# Mutating an antibody Fv against a DUF6869 protein

The target was a DUF6869 domain-containing protein from Pseudomonadota.

Target sequence: MTEQDFHAWATAYIEAQSQADHINEKHPMWWPIGKFFDLQREHPEDCWRAILAVLDLQPSEKVLGMLAAGPLEDLIEDHGEQFIERIEIEARRRSDFRSLLRGVWKSSTLEIWARVERACEAAT

Starting Fv, with the heavy and light chains each numbered sequentially: VH: EVQLVESGGGLIQPGGSLRLSCSASEFLSENTDMTWVRQAPGKGLEWVSIIRYRDRTHYADSVKGRFSISRDDSRNTLYLQMNSLRAEDTAVYYCARLPGYYGLPSPYDDREIWGQGTMVTVSS VL: QSALTQPPSASGSPGQSVTISCTGTRSYDLSINGASWYQQHPGKAPKLIISEDGERASGVPARFSGSKSGNRASLTVSGLQTEDEADYYCSSADRIRGLFVFGTGTKVTVL

Predicted starting complex, target first:
């Protein structure tokens, strides 16, 4: 997938999740949501890049909550060992990523989740 | 429009078991979030448990290890298995459907929907 | 102690404004998590008024509004009407720990 493909996916995802009512797989705007489902097991690198592409577009808190408690949570649950170091780096580097990460529900293994919790913590 | 109806409440002795059911009038997706909330007579609301998409579950500390939430999507039914019941479990139990965060299907009108509750009394 | 703290009661005359506070604890820090608000009339199930993102739920009158500052959330009912007499609960999800919590509840009386 190209950079233009990820941008198109992210733009469409934000539009779909901004709808007043949730949409289903029969809706013409379903495809950006469904694409995460289709790719999450076998193509986690594309999902990671798409999550960052959505975040880079600075979506609403509503969309960020859906991104966190859906695609990002699935990435951590299914591929946590592969992505945890990158998650830690992004959380240290970007306050918007730390905020996104805080929207993820407790999941994954105890070891991975302990690292996610530490990555979410703000200095106070 | 989706309606939720709880059943299975009643009088039980301490240490007993009950299973509550929450039936939906329309199809419930495996990707919707469903929750149980209870209210003791004259008291406030207390969250009990949630089942999220991909059957990810969480429990309040007060019920952890004693209660088990589950659902059967083929029957459009949410369950709460309650074991080792205590007097403090006496309450009206509500089920609710919450909008899902992992953008999966609901009717176009995917509002938060509550049942009217079922009474559980734990008394000797 | 595991619940969000609310005043036990609040009151106002018709047409006045009432504001209800909801204060987090160290265990449920509202500066990190969103807050929702529920209305419950006697003998009825709770009804969502303000969602976690601060928006009014569908069909809720514009006189209901929510705000959040730091570890404190507020529900304001402007232009108070007799049907607004009910119990009100805030709630929050601590997703990192996999928990929900309700506030202690506030009884609103219309004088």
């Amino acid at each position: 997938m190209t950079e233009q493909d990820f941008h198109a996916w992210a733009t469409a995802y934000i539009e779909a999740q901004s709808q007043a009512d949730h949409i289903n797989e029969k809706h013409p705007m379903w495809w950006p949501i469904g694409k995460f489902f289709d790719l999450q097991r076998e193509h986690p690198e594309d999902c990671w890049r798409a999550i960052l592409a959505v975040l880079d577009l600075q979506p609403s808190e509503k969309v960020l909550g859906m991104l966190a408690a859906g695609p990002l949570e699935d990435l951590i649950e299914d591929h946590g060992e592969q992505f945890i170091e990158r998650i830690e780096i992004e959380a240290r580097r970007r306050s918007d990523f730390r905020s996104l990460l805080r929207g993820v529900w407790k999941s994954s293994t105890l070891e991975i989740w302990a690292r996610v919790e530490r990555a979410c913590e703000a200095a106070t | 429009e989706v309606q939720l109806v709880e059943s299975g409440g009643g009088l039980i002795q301490p240490g007993g078991s009950l299973r509550l059911s929450c039936s939906a009038s329309e199809f419930l997706s495996e990707n919707t979030d469903m929750t149980w909330v209870r209210q003791a007579p004259g008291k406030g609301l207390e969250w009990v448990s949630i089942i999220r998409y991909r059957d990810r579950t969480h429990y309040a500390d007060s019920v952890k290890g004693r209660f088990s939430i589950s659902r059967d999507d083929s029957r459009n039914t949410l369950y709460l298995q309650m074991n080792s019941l205590r007097a403090e479990d006496t309450a009206v139990y509500y089920c609710a459907r919450l909008p899902g965060y992992y953008g999966l299907p609901s009717p176009y009108d995917d509002r938060e929907i509550w049942g009217q509750g079922t009474m559980v009394t734990v008394s000797s | 102690q595991s619940a969000l703290t609310q005043p036990p009661s609040a009151s106002g005359s018709p047409g006045q404004s009432v504001t209800i506070s909801c204060t987090g604890t160290r265990s449920y820090d509202l500066s990190i998590n969103g807050a929702s608000w529920y209305q419950q009339h006697p003998g009825k199930a709770p009804k969502l008024i303000i969602s976690e993102d601060g928006e009014r739920a569908s069909g809720v009158p514009a006189r209901f509004s929510g705000s959040k500052s730091g570890n404190r959330a507020s529900l304001t009912v402007s232009g108070l009407q007799t049907e607004d007499e009910a119990d009100y609960y805030c709630s929050s999800a601590d997703r990192i720990r996999g928990l929900f919590v309700f506030g202690t509840g506030t009884k609103v009386t219309v004088l």

All structures and binding effects described here were predicted computationally, and none was measured in an experiment.

## 1. Heavy R56Y

With the starting sequence as the baseline, heavy R56Y lowered predicted affinity for the target. In CDR-H2, Arg56 had formed salt bridges with target Glu73 and Asp74 while lying against Glu73 and Glu77. Tyrosine hydrogen-bonded to Glu77 and reached target Ser107, but the salt bridges disappeared, as did a hydrogen bond from heavy Tyr53 to the backbone of target Gly70. A neutral ring was probably a poor substitute for a positive charge beside this acidic helix.

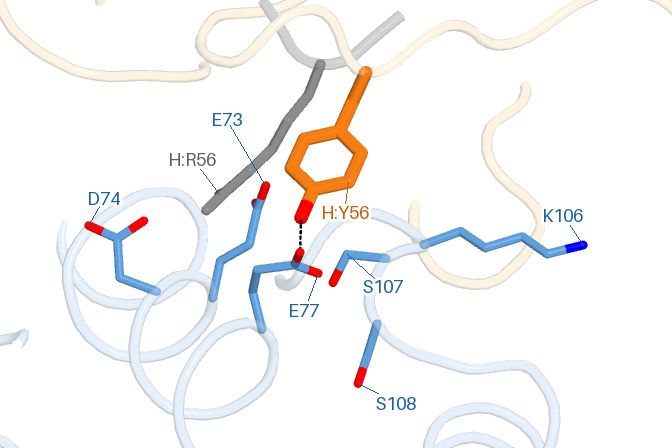
Heavy R56Y, with the old side chain in gray, the new one in orange, and target residues including Glu73, Asp74 and Glu77 in blue. The close-ups each come from a single predicted structure, whose polar contacts are dashed; the text goes by what most predictions agree on, which may be fewer bonds.

## 2. Heavy R56K

The binder with heavy R56K matched the parent sequence in predicted binding. Lysine gave up arginine's packing against target Glu73 and Glu77 but still paired with Glu73 and Asp74. Taken with the tyrosine result, this suggested that charge mattered more here than exact shape. Like every candidate that merely tied, it was not carried forward.

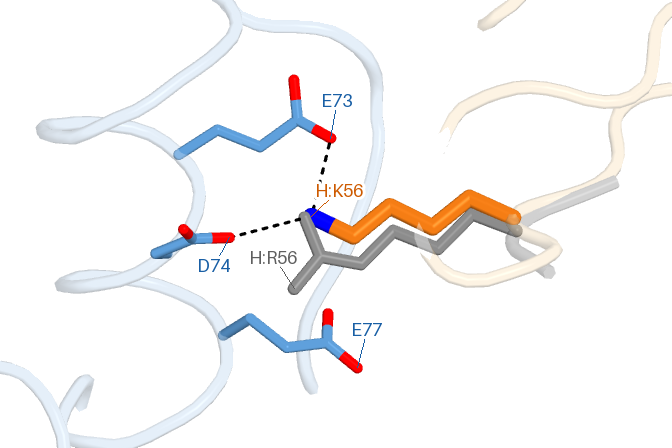
Heavy R56K beside target Glu73, Asp74 and Glu77.

## 3. Heavy R54T

Heavy R54T was worth a look, because it impaired modelled binding. This CDR-H2 arginine had made salt bridges with target Asp74 and Asp78, whereas the short, neutral threonine only grazed Asp74. New packing between heavy Ile50 and target Trp105 apparently could not make up for the lost charge pairing, and Arg54 stayed.

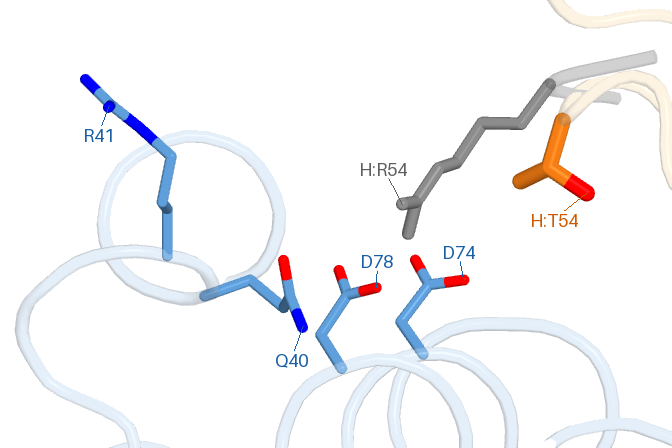
Heavy R54T with target Gln40, Arg41, Asp74 and Asp78.

## 4. Heavy Y53R and light L99Y

Relative to the parent sequence, heavy Y53R and light L99Y together raised predicted affinity. In CDR-H2, Tyr53 had hydrogen-bonded to target Asp74 and the backbone of Ala69 and Gly70; arginine formed a salt bridge with Asp74 instead. In CDR-L3, residue 99 only brushed target Trp105, whether leucine or tyrosine.

Elsewhere, light Arg97 gained a salt bridge with target Glu121, heavy His58 hydrogen-bonded to the backbone of target Lys106, and heavy Ile50 met Trp105. Some packing was lost, including that of heavy Leu104 against target Phe37. Extra positive charge at the acidic helix was a plausible explanation, although neither mutation was tested alone. Both entered the parent sequence.

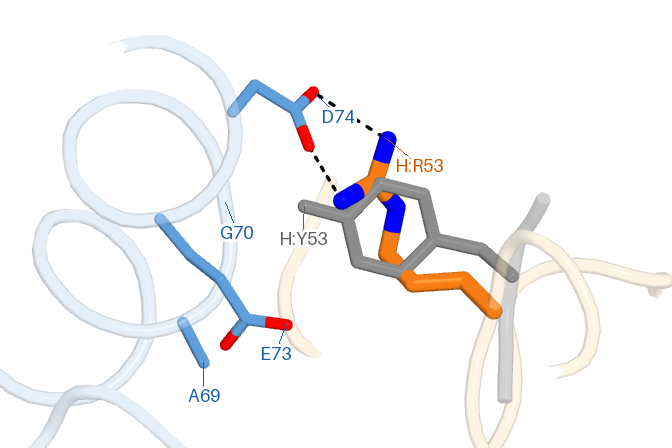
Heavy Y53R with target Ala69, Gly70, Glu73 and Asp74.

## 5. Heavy D33E

The binder with heavy D33E was predicted to bind about as well as the parent sequence. Neither aspartate nor the longer glutamate made lasting contact with the target from this CDR-H1 position. Heavy Arg53 picked up a hydrogen bond to the backbone of target Ala69, with no evident benefit.

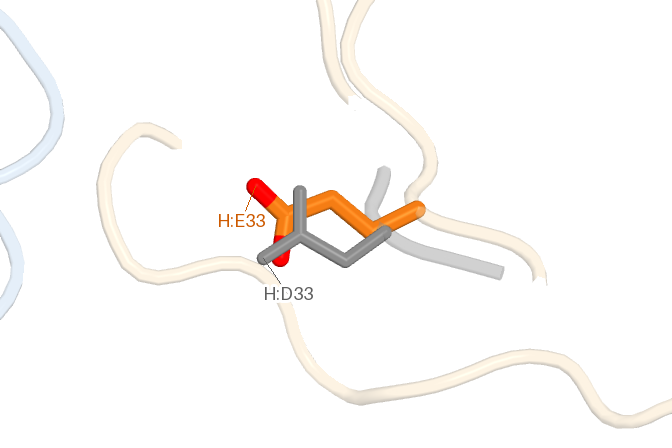
Heavy D33E, with no target residue near enough to be drawn.

## 6. Heavy Y101D and Y108R

Heavy Y101D with heavy Y108R was of interest because the pair did not move computed binding. In CDR-H3, Tyr101 had rested against target Met66 and Ala69, and aspartate lost those contacts. Residue 108 of the same loop only skimmed target His22 before and after. Meanwhile, heavy Arg53 bonded to the Ala69 backbone and heavy Leu104 regained target Phe37. Either the Tyr101 packing contributed little or other changes offset its loss.

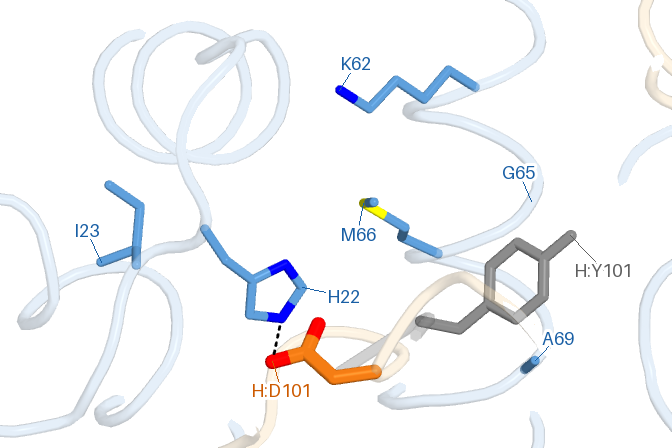
Heavy Y101D with target residues including His22, Met66 and Ala69.

## 7. Light R95N

Compared with the parent sequence, light R95N kept predicted affinity at baseline. Arg95 in CDR-L3 had lain against target Gly103 and Trp105. Asparagine contacted Val104 and Trp105, and its amide hydrogen-bonded to the target backbone at Arg102 and Val104. Nearby, light Ala93 gained contact with Trp105, while the losses included the salt bridge from light Arg97 to target Glu121. The main-chain hydrogen bond between light residue 95 and target Lys106 survived, which may explain the tolerance.

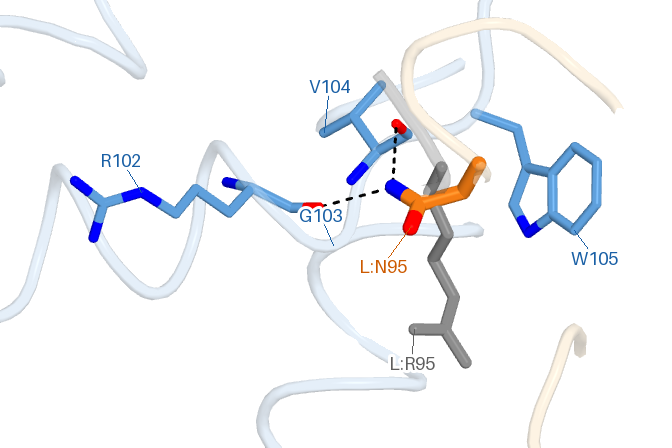
Light R95N alongside target Arg102, Gly103, Val104 and Trp105.

## 8. Light G98I

The binder with light G98I underperformed the parent sequence in predicted binding. Gly98 in CDR-L3 had scarcely reached target Trp105 and Lys106. Isoleucine packed against them, but heavy His58 lost its hydrogen bond to the Lys106 backbone. Glycine permits backbone angles that a branched residue resists, so the added bulk may have strained the loop or crowded its neighbors. Gly98 was retained.

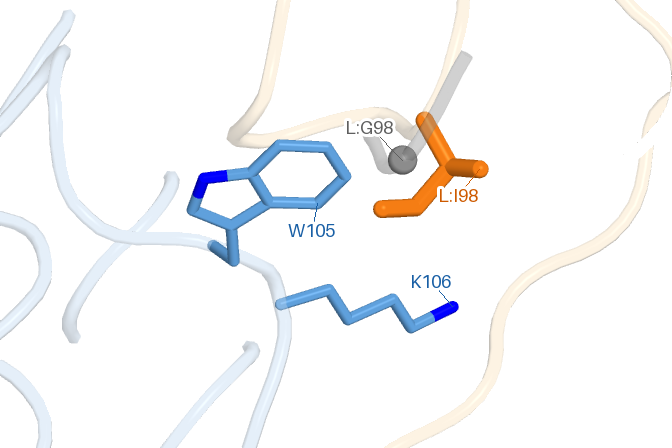
Light G98I next to target Trp105 and Lys106.

## 9. Heavy Y101L

Heavy Y101L deserved a look, because it left modelled binding about where it was. Tyrosine had covered target Met66 and Ala69, while leucine kept only Ala69. As with the aspartate in candidate 6, the aromatic ring appeared dispensable.

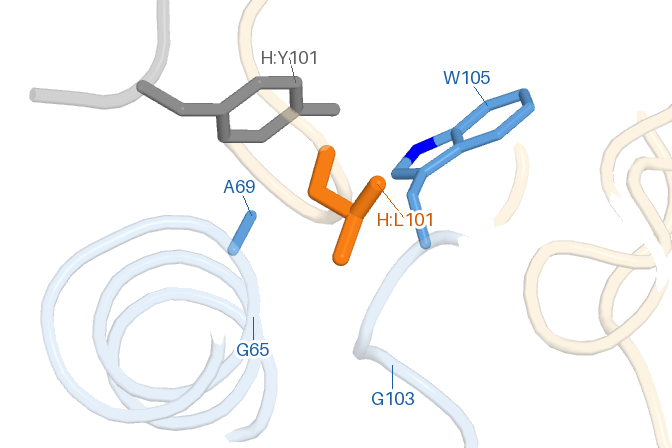
Heavy Y101L, with the old binder laid onto the new pose, near target Gly65, Ala69, Gly103 and Trp105.

## 10. Heavy R111F

With the parent sequence as the baseline, heavy R111F raised predicted affinity. Neither arginine nor phenylalanine at this CDR-H3 position made steady contact with the target, but the binding pose shifted. Heavy Leu104 gained packing against target Ile33, heavy Pro105 met target Met66, and heavy Arg53 bonded to the backbone of target Ala69. Heavy Ile50 left target Trp105, and heavy His58 lost its hydrogen bond to target Lys106.

Direct contacts did not explain the gain. Exchanging a charge for an aromatic ring may have changed how CDR-H3 sat, presenting its nonpolar residues more favorably. This candidate became the parent sequence.

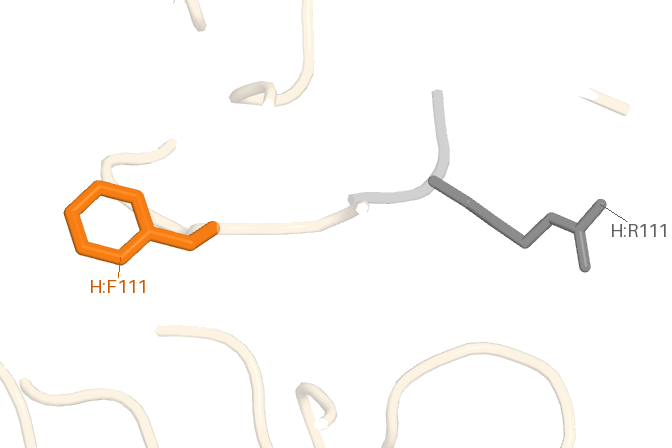
Heavy R111F, with the old binder laid onto the new pose and no target residue close enough to be drawn.

## 11. Light A93T

The binder with light A93T was on a par with the parent sequence in computed binding. Alanine in CDR-L3 had only just reached target Trp105, and the larger threonine settled against it. Heavy Leu104, however, lost contact with target Ile33, so one small packing gain may have been traded for a similar loss.

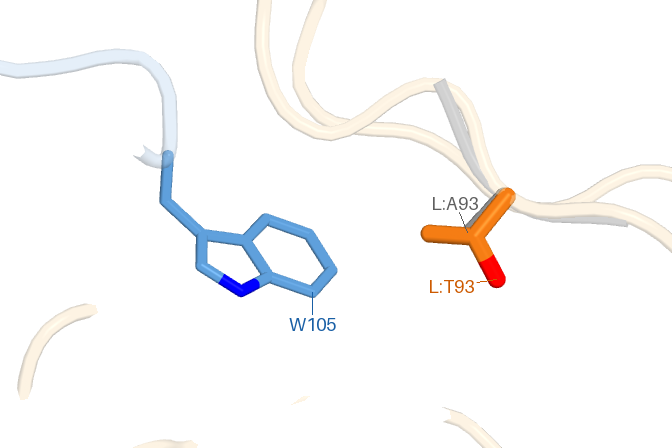
Light A93T beside target Trp105.

## 12. Heavy Y108H

Heavy Y108H was instructive because it made no clear difference to predicted binding. In the shifted pose, Tyr108 had leaned on target Lys62, which the smaller histidine hardly reached. That contact seemed to contribute little.

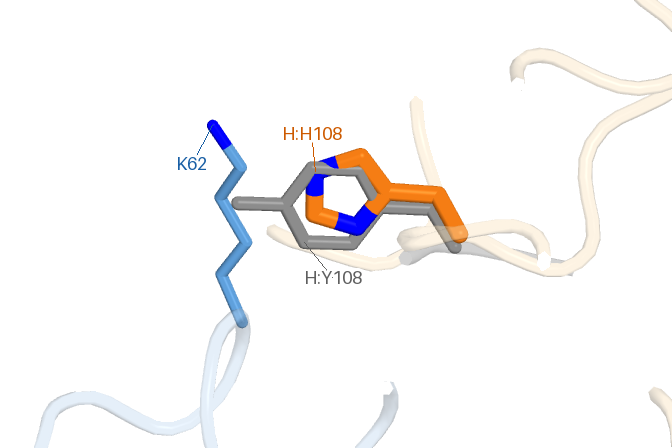
Heavy Y108H beside target Lys62.

## 13. Heavy Y101W

Against the parent sequence, heavy Y101W held expected affinity at baseline. By now Tyr101 lay against target His22 rather than Met66 and Ala69, and tryptophan did the same. The larger ring found no additional partner, consistent with the tolerance seen earlier at this position.

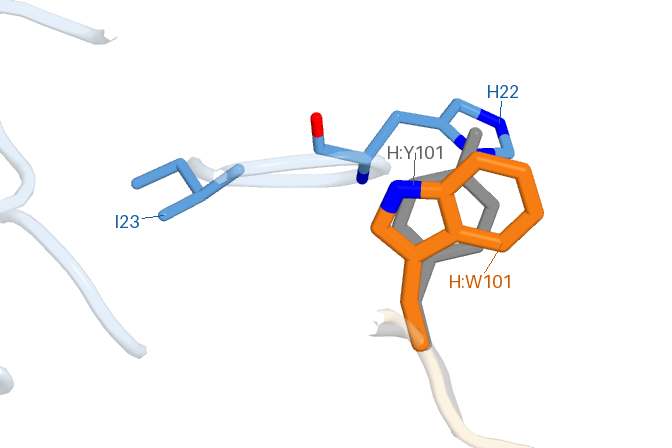
Heavy Y101W with target His22 and Ile23.

## 14. Heavy R53K and Y102R

The binder with heavy R53K and Y102R matched the parent sequence in modelled affinity. Lysine preserved the salt bridge with target Asp74 and the hydrogen bond to the Ala69 backbone, and also reached the backbone of Gly70. In CDR-H3, Tyr102 had rested on target Asn24, whereas arginine found no stable partner. Either basic residue appeared to serve at heavy position 53, though the paired mutations could have masked opposing effects.

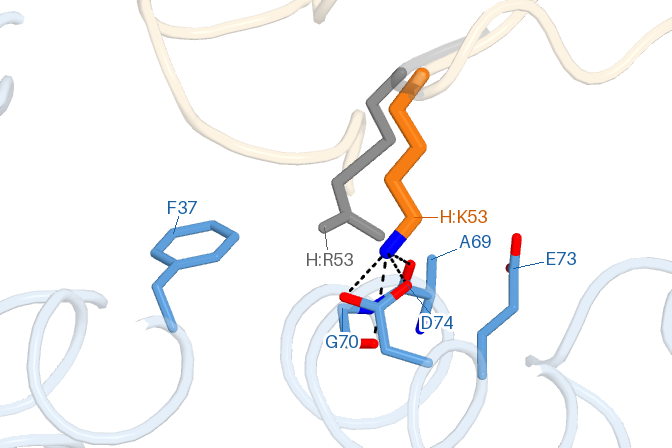
Heavy R53K with target Phe37, Ala69, Gly70, Glu73 and Asp74.

## 15. Heavy Y101D and light R95K

Heavy Y101D with light R95K merited attention because predicted binding did not move. Aspartate gave up the tyrosine's contact with target His22. Lysine lost the hydrogen bonds that light Arg95 made in this pose to the backbone of target Gly65 and Gly103. It still lay along Gly103 and Trp105 and kept the main-chain bond to target Lys106. As with asparagine, the Trp105 packing and backbone pairing seemed sufficient.

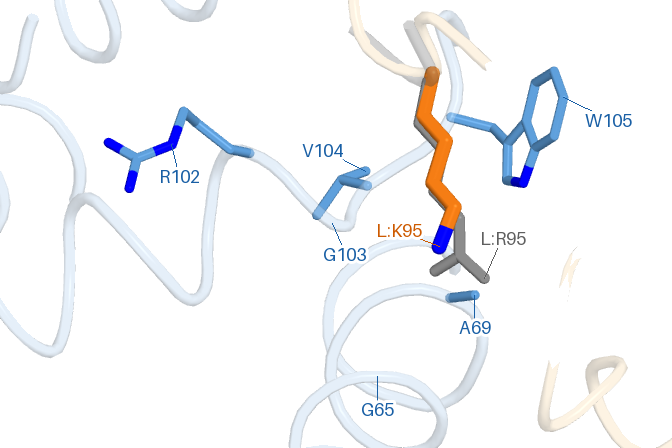
Light R95K with target residues including Gly65, Gly103 and Trp105.

## 16. Heavy D33E

Tried again on the parent sequence that now carried heavy Phe111, heavy D33E kept computed affinity at baseline. Neither acidic side chain engaged the target steadily, so the shifted pose had apparently given this position no new role.

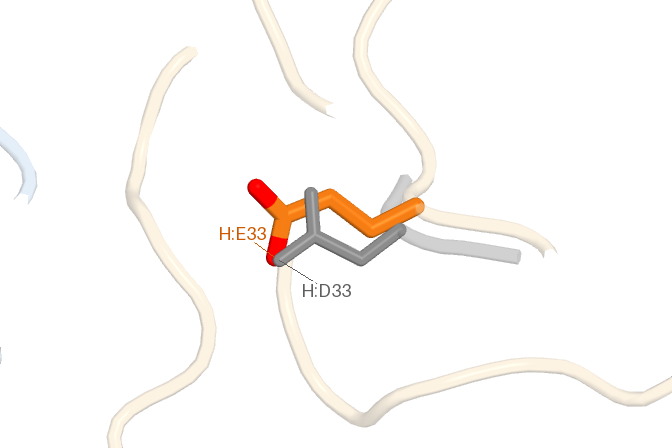
Heavy D33E, with no target residue within drawing distance.

## 17. Light I96D

The binder with light I96D was predicted to perform much like the parent sequence. Ile96 in CDR-L3 had nestled among target Arg102, Trp113, Glu117 and Cys120. Aspartate lost that packing but kept the hydrogen bond from its own backbone to Trp113. The backbone bond may have mattered more than the side chain, although the contacts did not fully explain why so drastic a change was tolerated.

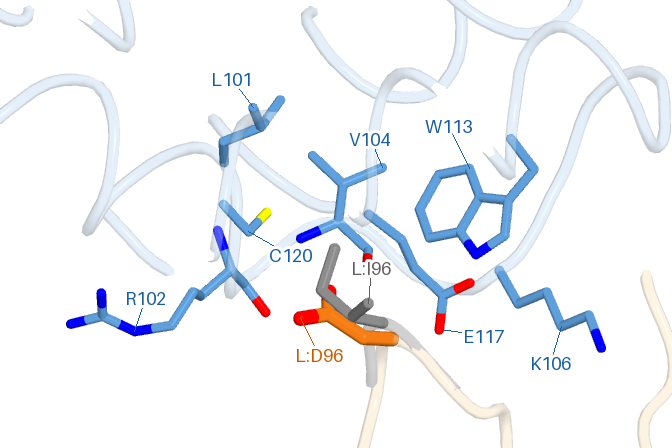
Light I96D with target residues including Arg102, Trp113, Glu117 and Cys120.

## The final design and what the predictions favored

The best design was candidate 10, carrying heavy Y53R, heavy R111F and light L99Y. Its predicted binding was far better than that of the starting Fv, and its interface was modelled with confidence.

Final sequence: VH: EVQLVESGGGLIQPGGSLRLSCSASEFLSENTDMTWVRQAPGKGLEWVSIIRRRDRTHYADSVKGRFSISRDDSRNTLYLQMNSLRAEDTAVYYCARLPGYYGLPSPYDDFEIWGQGTMVTVSS VL: QSALTQPPSASGSPGQSVTISCTGTRSYDLSINGASWYQQHPGKAPKLIISEDGERASGVPARFSGSKSGNRASLTVSGLQTEDEADYYCSSADRIRGYFVFGTGTKVTVL

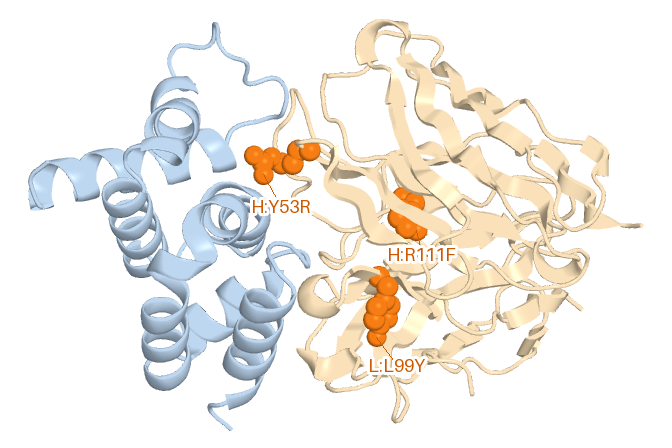
The whole final complex, with the target in pale blue, the binder in pale orange, and the side chains that differ from the start as orange spheres.

Above all, the predictions favored long, positively charged side chains in CDR-H2, where heavy Arg52, Arg53, Arg54 and Arg56 faced the target's acidic patch of Glu73, Asp74, Glu77 and Asp78. Lysine was tolerated at heavy 56 and, within a double mutation, at heavy 53. Arg52 was never varied.

A second region centered on target Trp105, which was surrounded by heavy Arg52 and His58 and light Arg95 and Phe100. Light residues 95 and 96 accepted different side chains while their backbones stayed bonded to target Lys106 and Trp113, and light Arg97 supplied a positive charge opposite target Glu121.

In CDR-H3, the nonpolar heavy Leu104, Pro105 and Pro107 covered a surface that included target Trp30, Ile33 and Met66. The predictions preferred phenylalanine to arginine at heavy 111, probably through its effect on the pose, and were indifferent to the substitutions tried at heavy 101, 102 and 108. The changes they argued against were neutral replacements at heavy 54 or 56, as tested with threonine and tyrosine respectively, and a bulky isoleucine in place of light Gly98.